# Fitting an antibody Fv to a helical site on Longispora Lpp

A methionine, flanked by helical side chains and close to a short lysine-bearing loop, is the landmark of this site. The target is the outer membrane murein-binding lipoprotein Lpp from Longispora, possibly just one domain of it. All structures and binding effects here are predicted, not measured.

Target sequence: MASRSRAVLAVLLLSSGLLAGCQGDVAPERWADSVCVSVRTWQVKVGQLTKNAQDSMATAKNPHEAQQSLLGLLGGAETASETARATVVGAGVPDVDRGSQFADQLAKAIAAARDAYGKARRSIAGLPTTEDKPFYDGVTSAMETLKQEYQPESANPAKLDSPELKKAFTTAQSCQNS

Starting Fv: VH: EVQLQESGPSLVKPSQTLSLTCSVTGDSFSSPRLSWIRKFPGNKLEYMGYIFLSEFKGYHPSLKSRISITRDTSKNQYYLQLNSVTTEDTATYYCARDLFEYWGQGTSVTVSS VL: DIVLTQSPATLSVTPGDSVSLSCRASQSDGILLHWYQQKSHESPRLLIKYNSESMSGIPSRFSGSGSGTDFTLSINSVETEDFGMYFCQQVQKVPLTFGGGTKLEIK

Structure prediction before any mutation:
Amino acid sequence: MASRSRAVLAVLLLSSGLLAGCQGDVAPERWADSVCVSVRTWQVKVGQLTKNAQDSMATAKNPHEAQQSLLGLLGGAETASETARATVVGAGVPDVDRGSQFADQLAKAIAAARDAYGKARRSIAGLPTTEDKPFYDGVTSAMETLKQEYQPESANPAKLDSPELKKAFTTAQSCQNS
Amino acid sequence: EVQLQESGPSLVKPSQTLSLTCSVTGDSFSSPRLSWIRKFPGNKLEYMGYIFLSEFKGYHPSLKSRISITRDTSKNQYYLQLNSVTTEDTATYYCARDLFEYWGQGTSVTVSS
Amino acid sequence: DIVLTQSPATLSVTPGDSVSLSCRASQSDGILLHWYQQKSHESPRLLIKYNSESMSGIPSRFSGSGSGTDFTLSINSVETEDFGMYFCQQVQKVPLTFGGGTKLEIK
């Protein structure tokens, strides 16, 4: 057999863990581990972007600088949410009753966050920066809409209505408070 | 004309929480950024932190564990909360708009038993 | 943190003198500096923003200059209403910091 590259290609022809394209059912604790890693990575990235925006907004001289800071935050959060959505999809389907519905529910909640960040980004990108009041009024409106369209608790995997997944989240090592 | 006015207690006991309000009146603001600054005895000024669009806040690192800055957009008011005060928090407290072009008159706060 | 050192701490002058107040920064990368006047029992008044931009209504005898780590507020022909405290502030990098002040007093 060829190197690791050829072994990976060979696994595409088998329903094994290395080459599963349509994910088979996954042990609930393993699925929970993968989800917690994905969600934590997502939260950390958004936190970093938020910190960067806080620093730049403290000294922004005009609407153009404020706009650039906001676009960096919202665009970065949009991208991080898409990465998290794709990673959750890649974790597969938990082997629990209605597992595919719960996996899909979580992925859709993260997609809604991505879309809310993207909508806010596009709205703010379209604002003229020539006058302060119209610009900041438009930003206020976009941020209020973002808060209405995305509540962070909607993407909390512990809120999935499955007794089996709730057990998995309490026992999975990656889900423990670090 | 834009006007800022600080209000709150002039005397606070050690270990209590200092709560101040900045009320903004006059023409509409061009920018929603508001900062808190204090002046100690001996004429030393300290930037405490800011709030911008309610979503963005930044605090001086030495105060980060005990400071909170908030706003009420419907009342055009901004709030400073400083927990666990000591006599070293005795100062005149100012709010200042945006890029520091407008300042309130200041409110003197003494922290004493 | 960017430390601002103002000198001298006190400057005694006669009305009509021209003076320079110094503010030195501990770091040189792109410092943006504000200058304030504060008279007794008053709030700080912004005179100069971003090193050299005079605020509307500030007498032309006030000007700001400087580069690198060294910044100056100049007052040409001091008037009696100019006596009081002068502060510099950097607005480039959080946490924003103030200098210790220079007291301008009558000789």
């Amino acid at each position: 057999m060829a190197s690791r590259s050829r072994a990976v290609l060979a696994v595409l022809l088998l329903s094994s863990g290395l080459l599963a394209g349509c994910q088979g059912d996954v042990a609930p604790e393993r699925w929970a581990d993968s989800v917690c890693v994905s969600v934590r990575t997502w939260q950390v990235k958004v936190g970093q972007l938020t910190k960067n925006a806080q620093d730049s907004m403290a000294t922004a001289k005009n609407p153009h600088e404020a706009q650039q800071s906001l676009l960096g935050l919202l665009g970065g959060a949009e991208t991080a949410s898409e990465t998290a959505r794709a990673t959750v999809v890649g974790a597969g389907v938990p082997d629990v009753d209605r597992g595919s519905q719960f996996a899909d529910q979580l992925a859709k909640a993260i997609a809604a966050a991505r879309d809310a960040y993207g909508k806010a980004r596009r709205s703010i990108a379209g604002l003229p920066t020539t006058e302060d009041k119209p610009f900041y009024d438009g930003v206020t409106s976009a941020m209020e809409t973002l808060k209405q369209e995305y509540q962070p608790e909607s993407a909390n995997p512990a809120k999935l209505d499955s007794p089996e997944l709730k057990k998995a989240f309490t026992t999975a090592q990656s889900c423990q408070n670090s | 004309e834009v006007q800022l006015q600080e209000s709150g207690p002039s005397l606070v006991k050690p270990s209590q929480t200092l709560s101040l309000t900045c009320s903004v009146t006059g023409d509409s603001f061009s920018s929603p950024r508001l900062s808190w600054i204090r002046k100690f005895p001996g004429n030393k000024l300290e930037y405490m932190g800011y709030i911008f669009l309610s979503e963005f806040k930044g605090y001086h690192p030495s105060l980060k564990s005990r400071i909170s800055i908030t706003r009420d957009t419907s009342k055009n008011q901004y709030y400073l909360q400083l927990n666990s005060v000591t006599t070293e928090d005795t100062a005149t407290y100012y709010c200042a708009r945006d890029l520091f072009e407008y300042w309130g008159q200041g409110t003197s706060v003494t922290v004493s038993s | 943190d960017i430390v601002l050192t103002q000198s001298p701490a006190t400057l005694s002058v006669t009305p009509g003198d021209s003076v320079s107040l110094s503010c030195r920064a501990s770091q040189s990368d792109g410092i943006l500096l504000h200058w304030y006047q504060q008279k007794s029992h008053e709030s700080p008044r912004l005179l100069i923003k971003y090193n050299s931009e005079s605020m509307s209504g500030i007498p032309s005898r006030f000007s700001g200059s400087g580069s690198g780590t060294d910044f100056t507020l100049s007052i040409n022909s001091v008037e009696t209403e100019d006596f009081g405290m002068y502060f510099c502030q950097q607005v480039q990098k959080v946490p924003l910091t103030f200098g210790g002040g220079t007291k301008l007093e009558i000789k």

HC and LC mark the antibody's heavy and light chains, and residues without either label belong to the target. Numbering is sequential along each chain, not by an antibody scheme.

That methionine is Met57, initially touched by HC Tyr50, Phe52 and Phe56 of CDR-H2. HC Arg33 hydrogen-bonds to the backbone of Met57 and Ala60, HC Pro32 rests against Tyr136, and HC Leu99 and LC Tyr50 meet Lys61. Each mutant is built on, and compared with, the best design so far: the working design.

## CDR-L3 and the stretch from Asp55 to Lys61

The LC V94A mutant is predicted to keep its affinity. The valine in CDR-L3 leans on Asp55, whereas alanine only grazes Asp55 and Ala58. A nonpolar group against a carboxylate probably earns little, so little is lost. Valine stays.

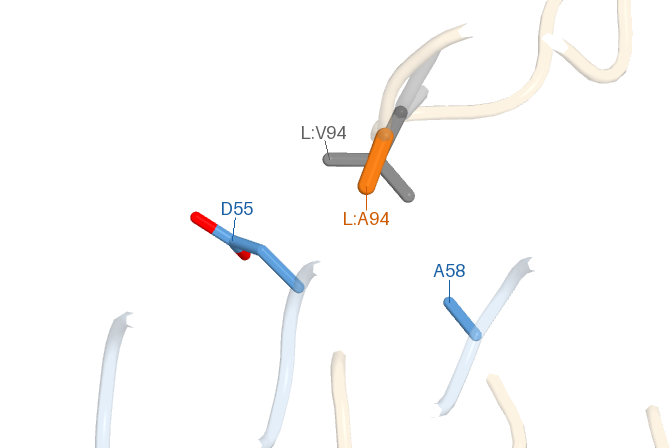
LC V94A beside Asp55 and Ala58, with the old side chain gray, the new one orange and target residues blue. The close-ups each come from a single predicted structure, whose polar contacts are dashed; a bond that most other predictions lack is treated as absent in the text.

For HC S30P + HC R33N + HC L99F + LC V91L, we'd expect much weaker binding than the working design's. The short Asn33 loses the arginine's hydrogen bonds to the Met57 and Ala60 backbone, and HC Phe99 gives up the leucine's contact with Lys61. HC position 30 and LC position 91 remain marginal. The antibody shifts, pulling HC Tyr50 and Phe56 off Met57. I suspect the missing arginine, though no mutant isolates it.

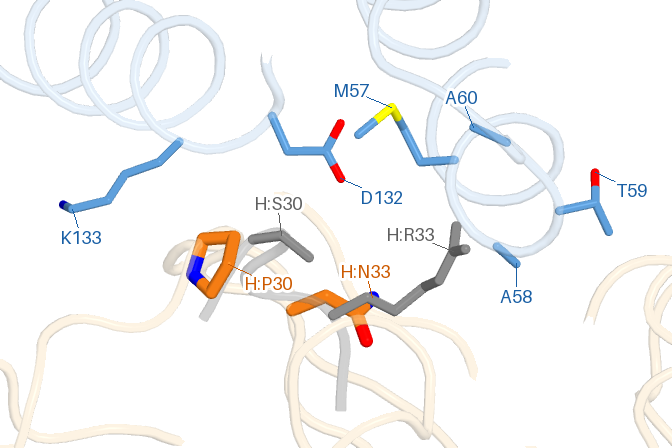
HC S30P and HC R33N, with the target's Met57 to Ala60, Asp132 and Lys133.

LC Q92K classifies as affinity-enhancing in the prediction. Both glutamine and lysine only brush Thr59, so their own contacts don't explain it. Nearby, HC Leu99 and LC Leu96 settle against Thr59 while LC Val94 leaves Asp55, which suggests an indirect effect. The lysine joins the working design.

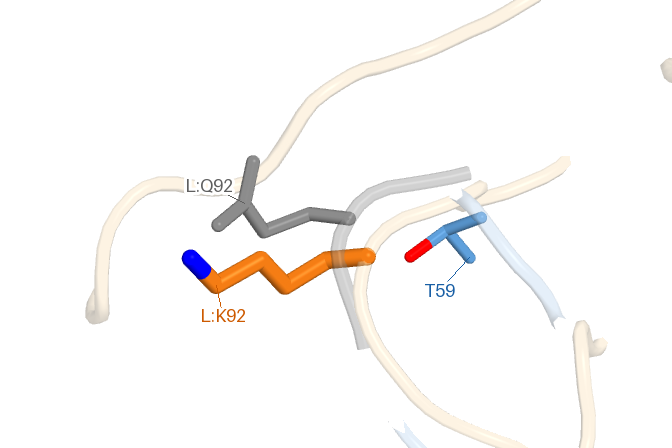
LC Q92K next to the target's Thr59.

## The Tyr136–Met143 helix and the rim of the site

With HC L53F, computed affinity roughly matches the working design's. This CDR-H2 leucine touches Val139, and phenylalanine extends to Met57 and Tyr136 too. Other contacts appear, including a hydrogen bond from HC Arg33 to the Ala58 backbone, yet they bring no clear benefit. Either hydrophobic side chain seems adequate, and leucine is retained.

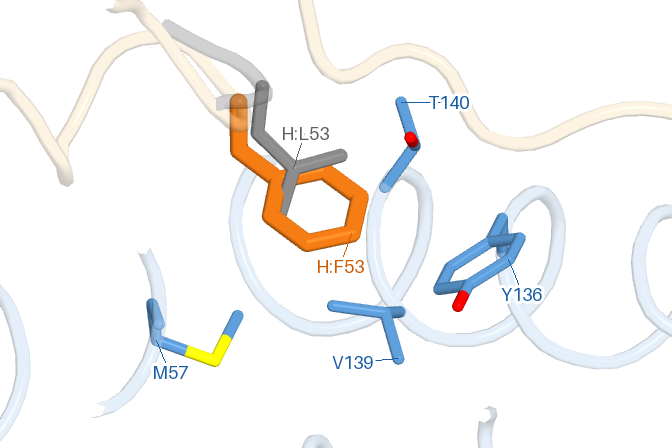
HC L53F among Met57, Tyr136, Val139 and Thr140.

Given HC S28W + LC V91Y, the mutant is expected to fall far short of the working design. In CDR-H1, tryptophan loses the serine's faint contact with Lys133. LC Tyr91 hydrogen-bonds to the Ala58 backbone and presses against Thr59, but HC Leu99 and LC Leu96 lose their hold on that threonine. The ring may be crowding out its neighbors, although the tryptophan could share the blame.

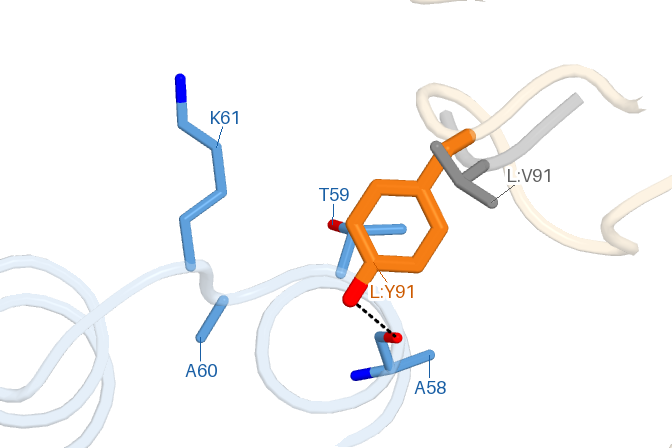
LC V91Y beside the target's Ala58, Thr59, Ala60 and Lys61.

In the presence of HC S30T + HC E55I, modelled binding appears enhanced. Thr30 remains peripheral, skimming Asp132, Lys133 and Tyr136. In CDR-H2, Ile55 gives up the glutamate's salt bridge to Lys147 but still lies against Met143. HC Arg33 also reaches the Ala58 backbone, and HC Leu99 meets Lys61. An exposed salt bridge often pays poorly, so a nonpolar partner for methionine may be the better trade. Both changes carry forward, with their shares unresolved.

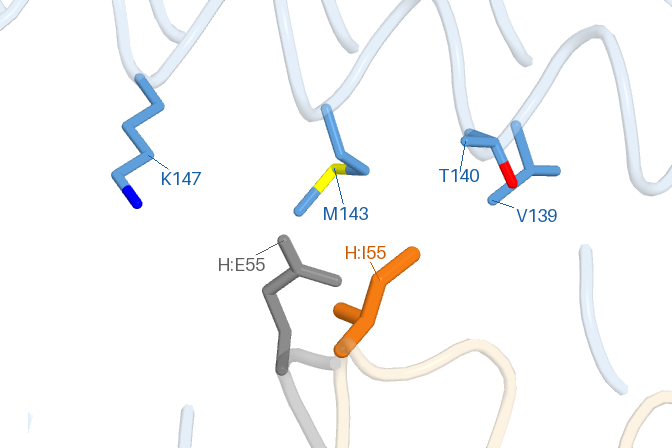
HC E55I with Val139, Thr140, Met143 and Lys147.

The HC P32G + LC V94I mutant is predicted to lose affinity. LC Ile94 contacts Asp55 and Ala58 more fully and makes a backbone hydrogen bond to Asp55. However, glycine abandons the proline's contact with Tyr136, and HC Phe56 loses Ala53, Gln54 and Leu73. Replacing a rigid ring with a flexible glycine may loosen CDR-H1 enough to outweigh the light-chain contacts.

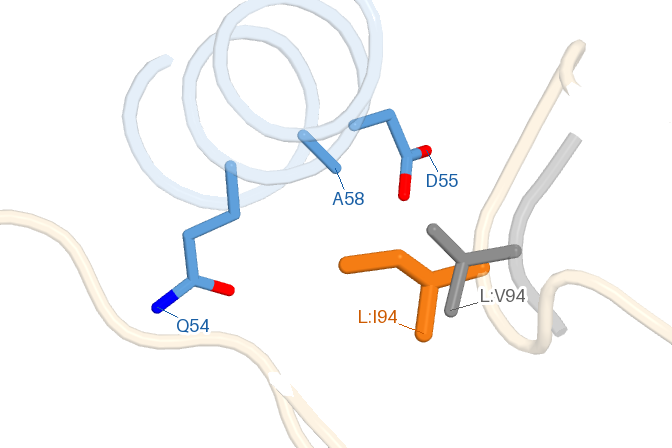
LC V94I near Gln54, Asp55 and Ala58.

For HC L53Q + HC K57V, we'd expect weaker binding than the working design's. Gln53 hydrogen-bonds to Thr140 but surrenders the leucine's packing against Tyr136 and Val139. HC position 57 hardly reaches Gln54 with either side chain, and HC Arg33 loses its bond to Ala58. Since phenylalanine is tolerated at HC position 53, the likeliest reading is that this spot prefers nonpolar bulk.

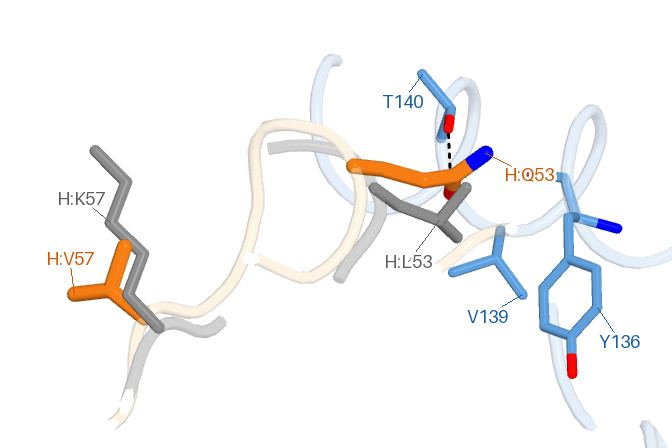
HC L53Q and HC K57V, with the target's Tyr136, Val139 and Thr140.

## Around Met57, and across to Lys61

HC F52V comes out as strongly affinity-reducing in the model. Phenylalanine spans Met57 and Tyr136, while valine reaches only Met57, and HC Tyr50 slips off the methionine as well. This is a single change, so the cost belongs to position 52. Valine is hydrophobic but apparently too small to bridge the two helices.

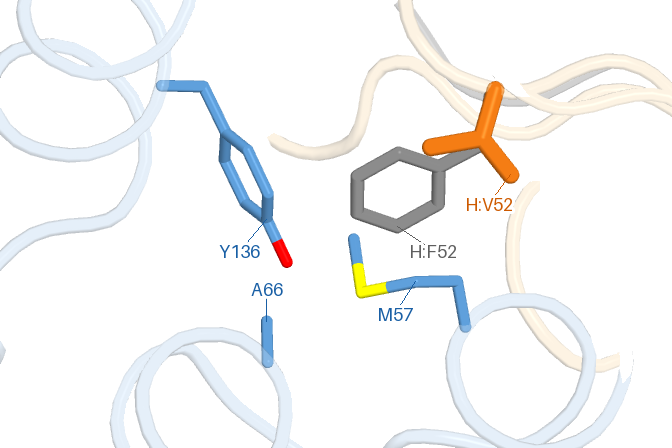
HC F52V with Met57, Ala66 and Tyr136.

With HC F52W + HC F56L + HC K57T + LC L32E, predicted affinity rises above the working design's. Trp52 keeps Met57 and Tyr136 and adds Ala66, Leu70 and Val139. The smaller Leu56 retains Ala53 and Met57 but releases Gln54, Leu70 and Leu73, perhaps making room for the indole. HC Thr57 forms a backbone hydrogen bond to Gln54. In CDR-L1, Glu32 makes a salt bridge with Lys61, where leucine had no lasting contact.

HC Ile55 also gains Val139, while HC Arg33 loses Ala58 and HC Leu99 loses Thr59. A better-filled pocket is an attractive explanation given the valine result, but no change can take the credit alone. All four enter the working design.

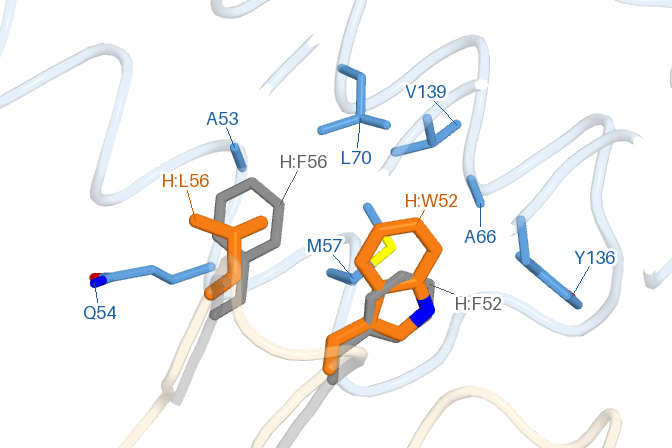
HC F52W and HC F56L amid Ala53, Gln54, Met57, Ala66, Leu70, Tyr136 and Val139.

## CDR-H1 and CDR-L1 on the flanks

Given HC F29D + HC T30N + HC L99N + LC E32D, the mutant is expected to roughly equal the working design. HC position 29 stays clear of the target, position 30 skirts Tyr136, and position 99 in CDR-H3 only brushes Ala60 and Lys61, before and after. The shorter LC Asp32 loses the Lys61 salt bridge, so that bridge may be dispensable unless another change compensates. None is adopted.

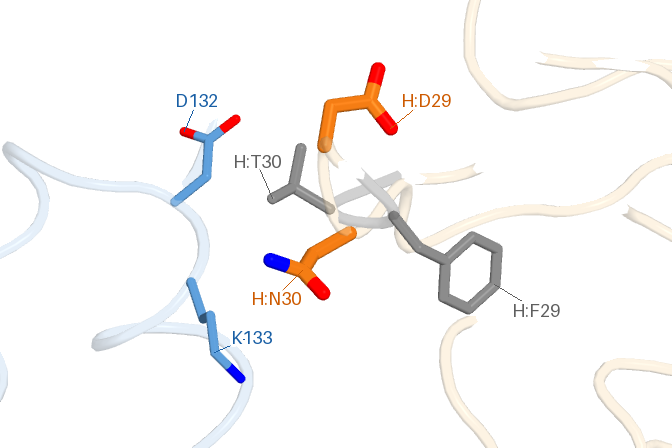
HC T30N and HC F29D, with the target's Asp132 and Lys133.

In the presence of HC P32L + LC E32R, computed binding appears diminished. HC Leu32 still touches Tyr136 but lacks proline's backbone constraint, and HC Leu53 loses Val139. LC Arg32 drops the salt bridge and merely grazes Thr59 and Glu65. Because the aspartate mutant tolerates losing that bridge, positive charge near Lys61 or a looser CDR-H1 seems a likelier cause.

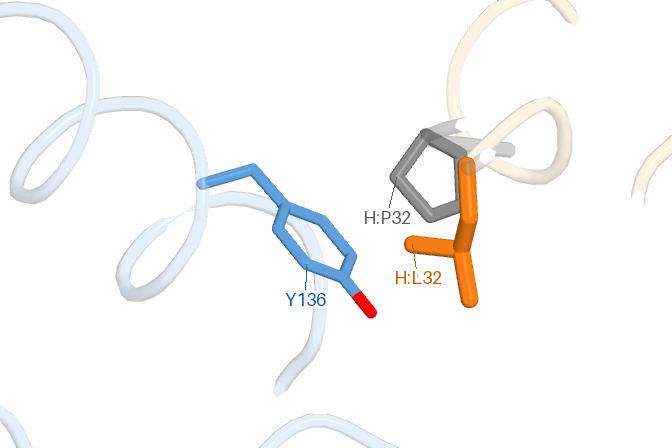
HC P32L against the target's Tyr136.

## The Gln54–Ala58 face

The HC P32H + HC Y50L + LC Y50I + LC L96F mutant is predicted to lose a great deal of affinity. HC His32 leaves Tyr136, and LC Ile50 in CDR-L2 leaves Lys61. HC Leu50 keeps neither the tyrosine's hydrogen bond to the Gln54 backbone nor its packing against Met57 and Ala58. LC Phe96 does gain a firmer contact with Ala58, but the antibody shifts and HC Trp52 loses Ala66 and Val139. Several supports vanish together, so the blame can't be divided.

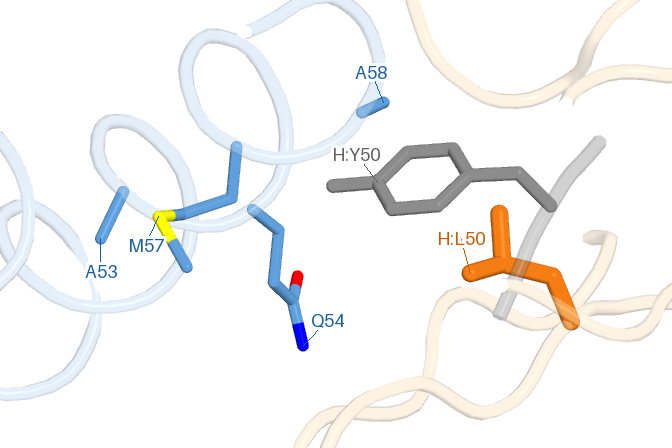
HC Y50L beside Ala53, Gln54, Met57 and Ala58.

For HC Y50I + LC V91F, we'd expect far weaker binding than the working design's. HC Ile50 keeps only Ala58, losing Met57 and the hydrogen bond to Gln54. New contacts from LC Phe91 to Thr59 and from HC Leu56 to Gln54 don't rescue it. Isoleucine lacks tyrosine's reach and hydroxyl, but every mutant that enlarges LC Val91 also fares badly, so both changes are suspect.

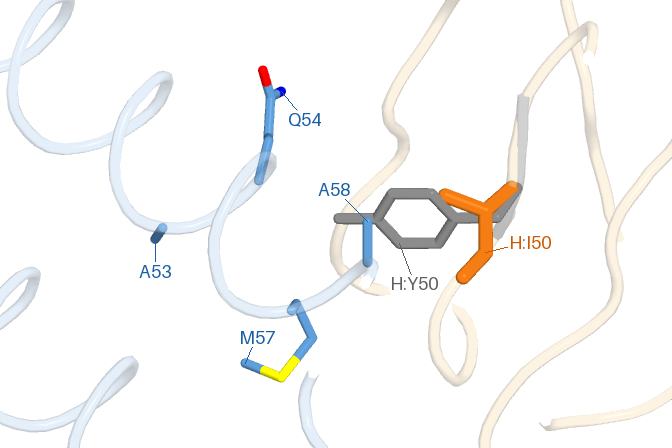
HC Y50I beside Ala53, Gln54, Met57 and Ala58.

## The assembled interface

The best design overall carries HC S30T + HC F52W + HC E55I + HC F56L + HC K57T + LC L32E + LC Q92K. Its predicted binding is far better than the starting Fv's, and its interface is modelled with confidence.

Final Fv: VH: EVQLQESGPSLVKPSQTLSLTCSVTGDSFTSPRLSWIRKFPGNKLEYMGYIWLSILTGYHPSLKSRISITRDTSKNQYYLQLNSVTTEDTATYYCARDLFEYWGQGTSVTVSS VL: DIVLTQSPATLSVTPGDSVSLSCRASQSDGIELHWYQQKSHESPRLLIKYNSESMSGIPSRFSGSGSGTDFTLSINSVETEDFGMYFCQQVKKVPLTFGGGTKLEIK

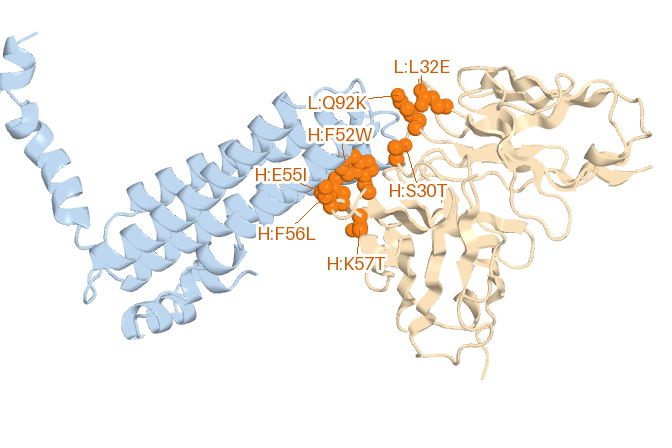
The whole final complex, with the target pale blue, the antibody pale orange and side chains that differ from the start as orange spheres.

The predictions favor a hydrophobic CDR-H2 built around a large aromatic at HC 52, spanning Met57 and Tyr136. Around it, they favor leucine or phenylalanine at HC 53, isoleucine at HC 55 against Val139 and Met143, and leucine at HC 56 alongside the tryptophan. On the light chain, LC Lys92 helps for reasons the contacts leave unclear, and LC Glu32 suits Lys61 but may be optional.

On evidence from combined changes, they also favor keeping HC Arg33 and HC Tyr50 for hydrogen bonds to the target's backbone, HC Pro32 against Tyr136 and LC Tyr50 against Lys61. The clearest thing to avoid is a small side chain at HC 52. A polar residue at HC 53, extra bulk at LC 91 and positive charge at LC 32 also look unfavorable, though each appears only with other changes.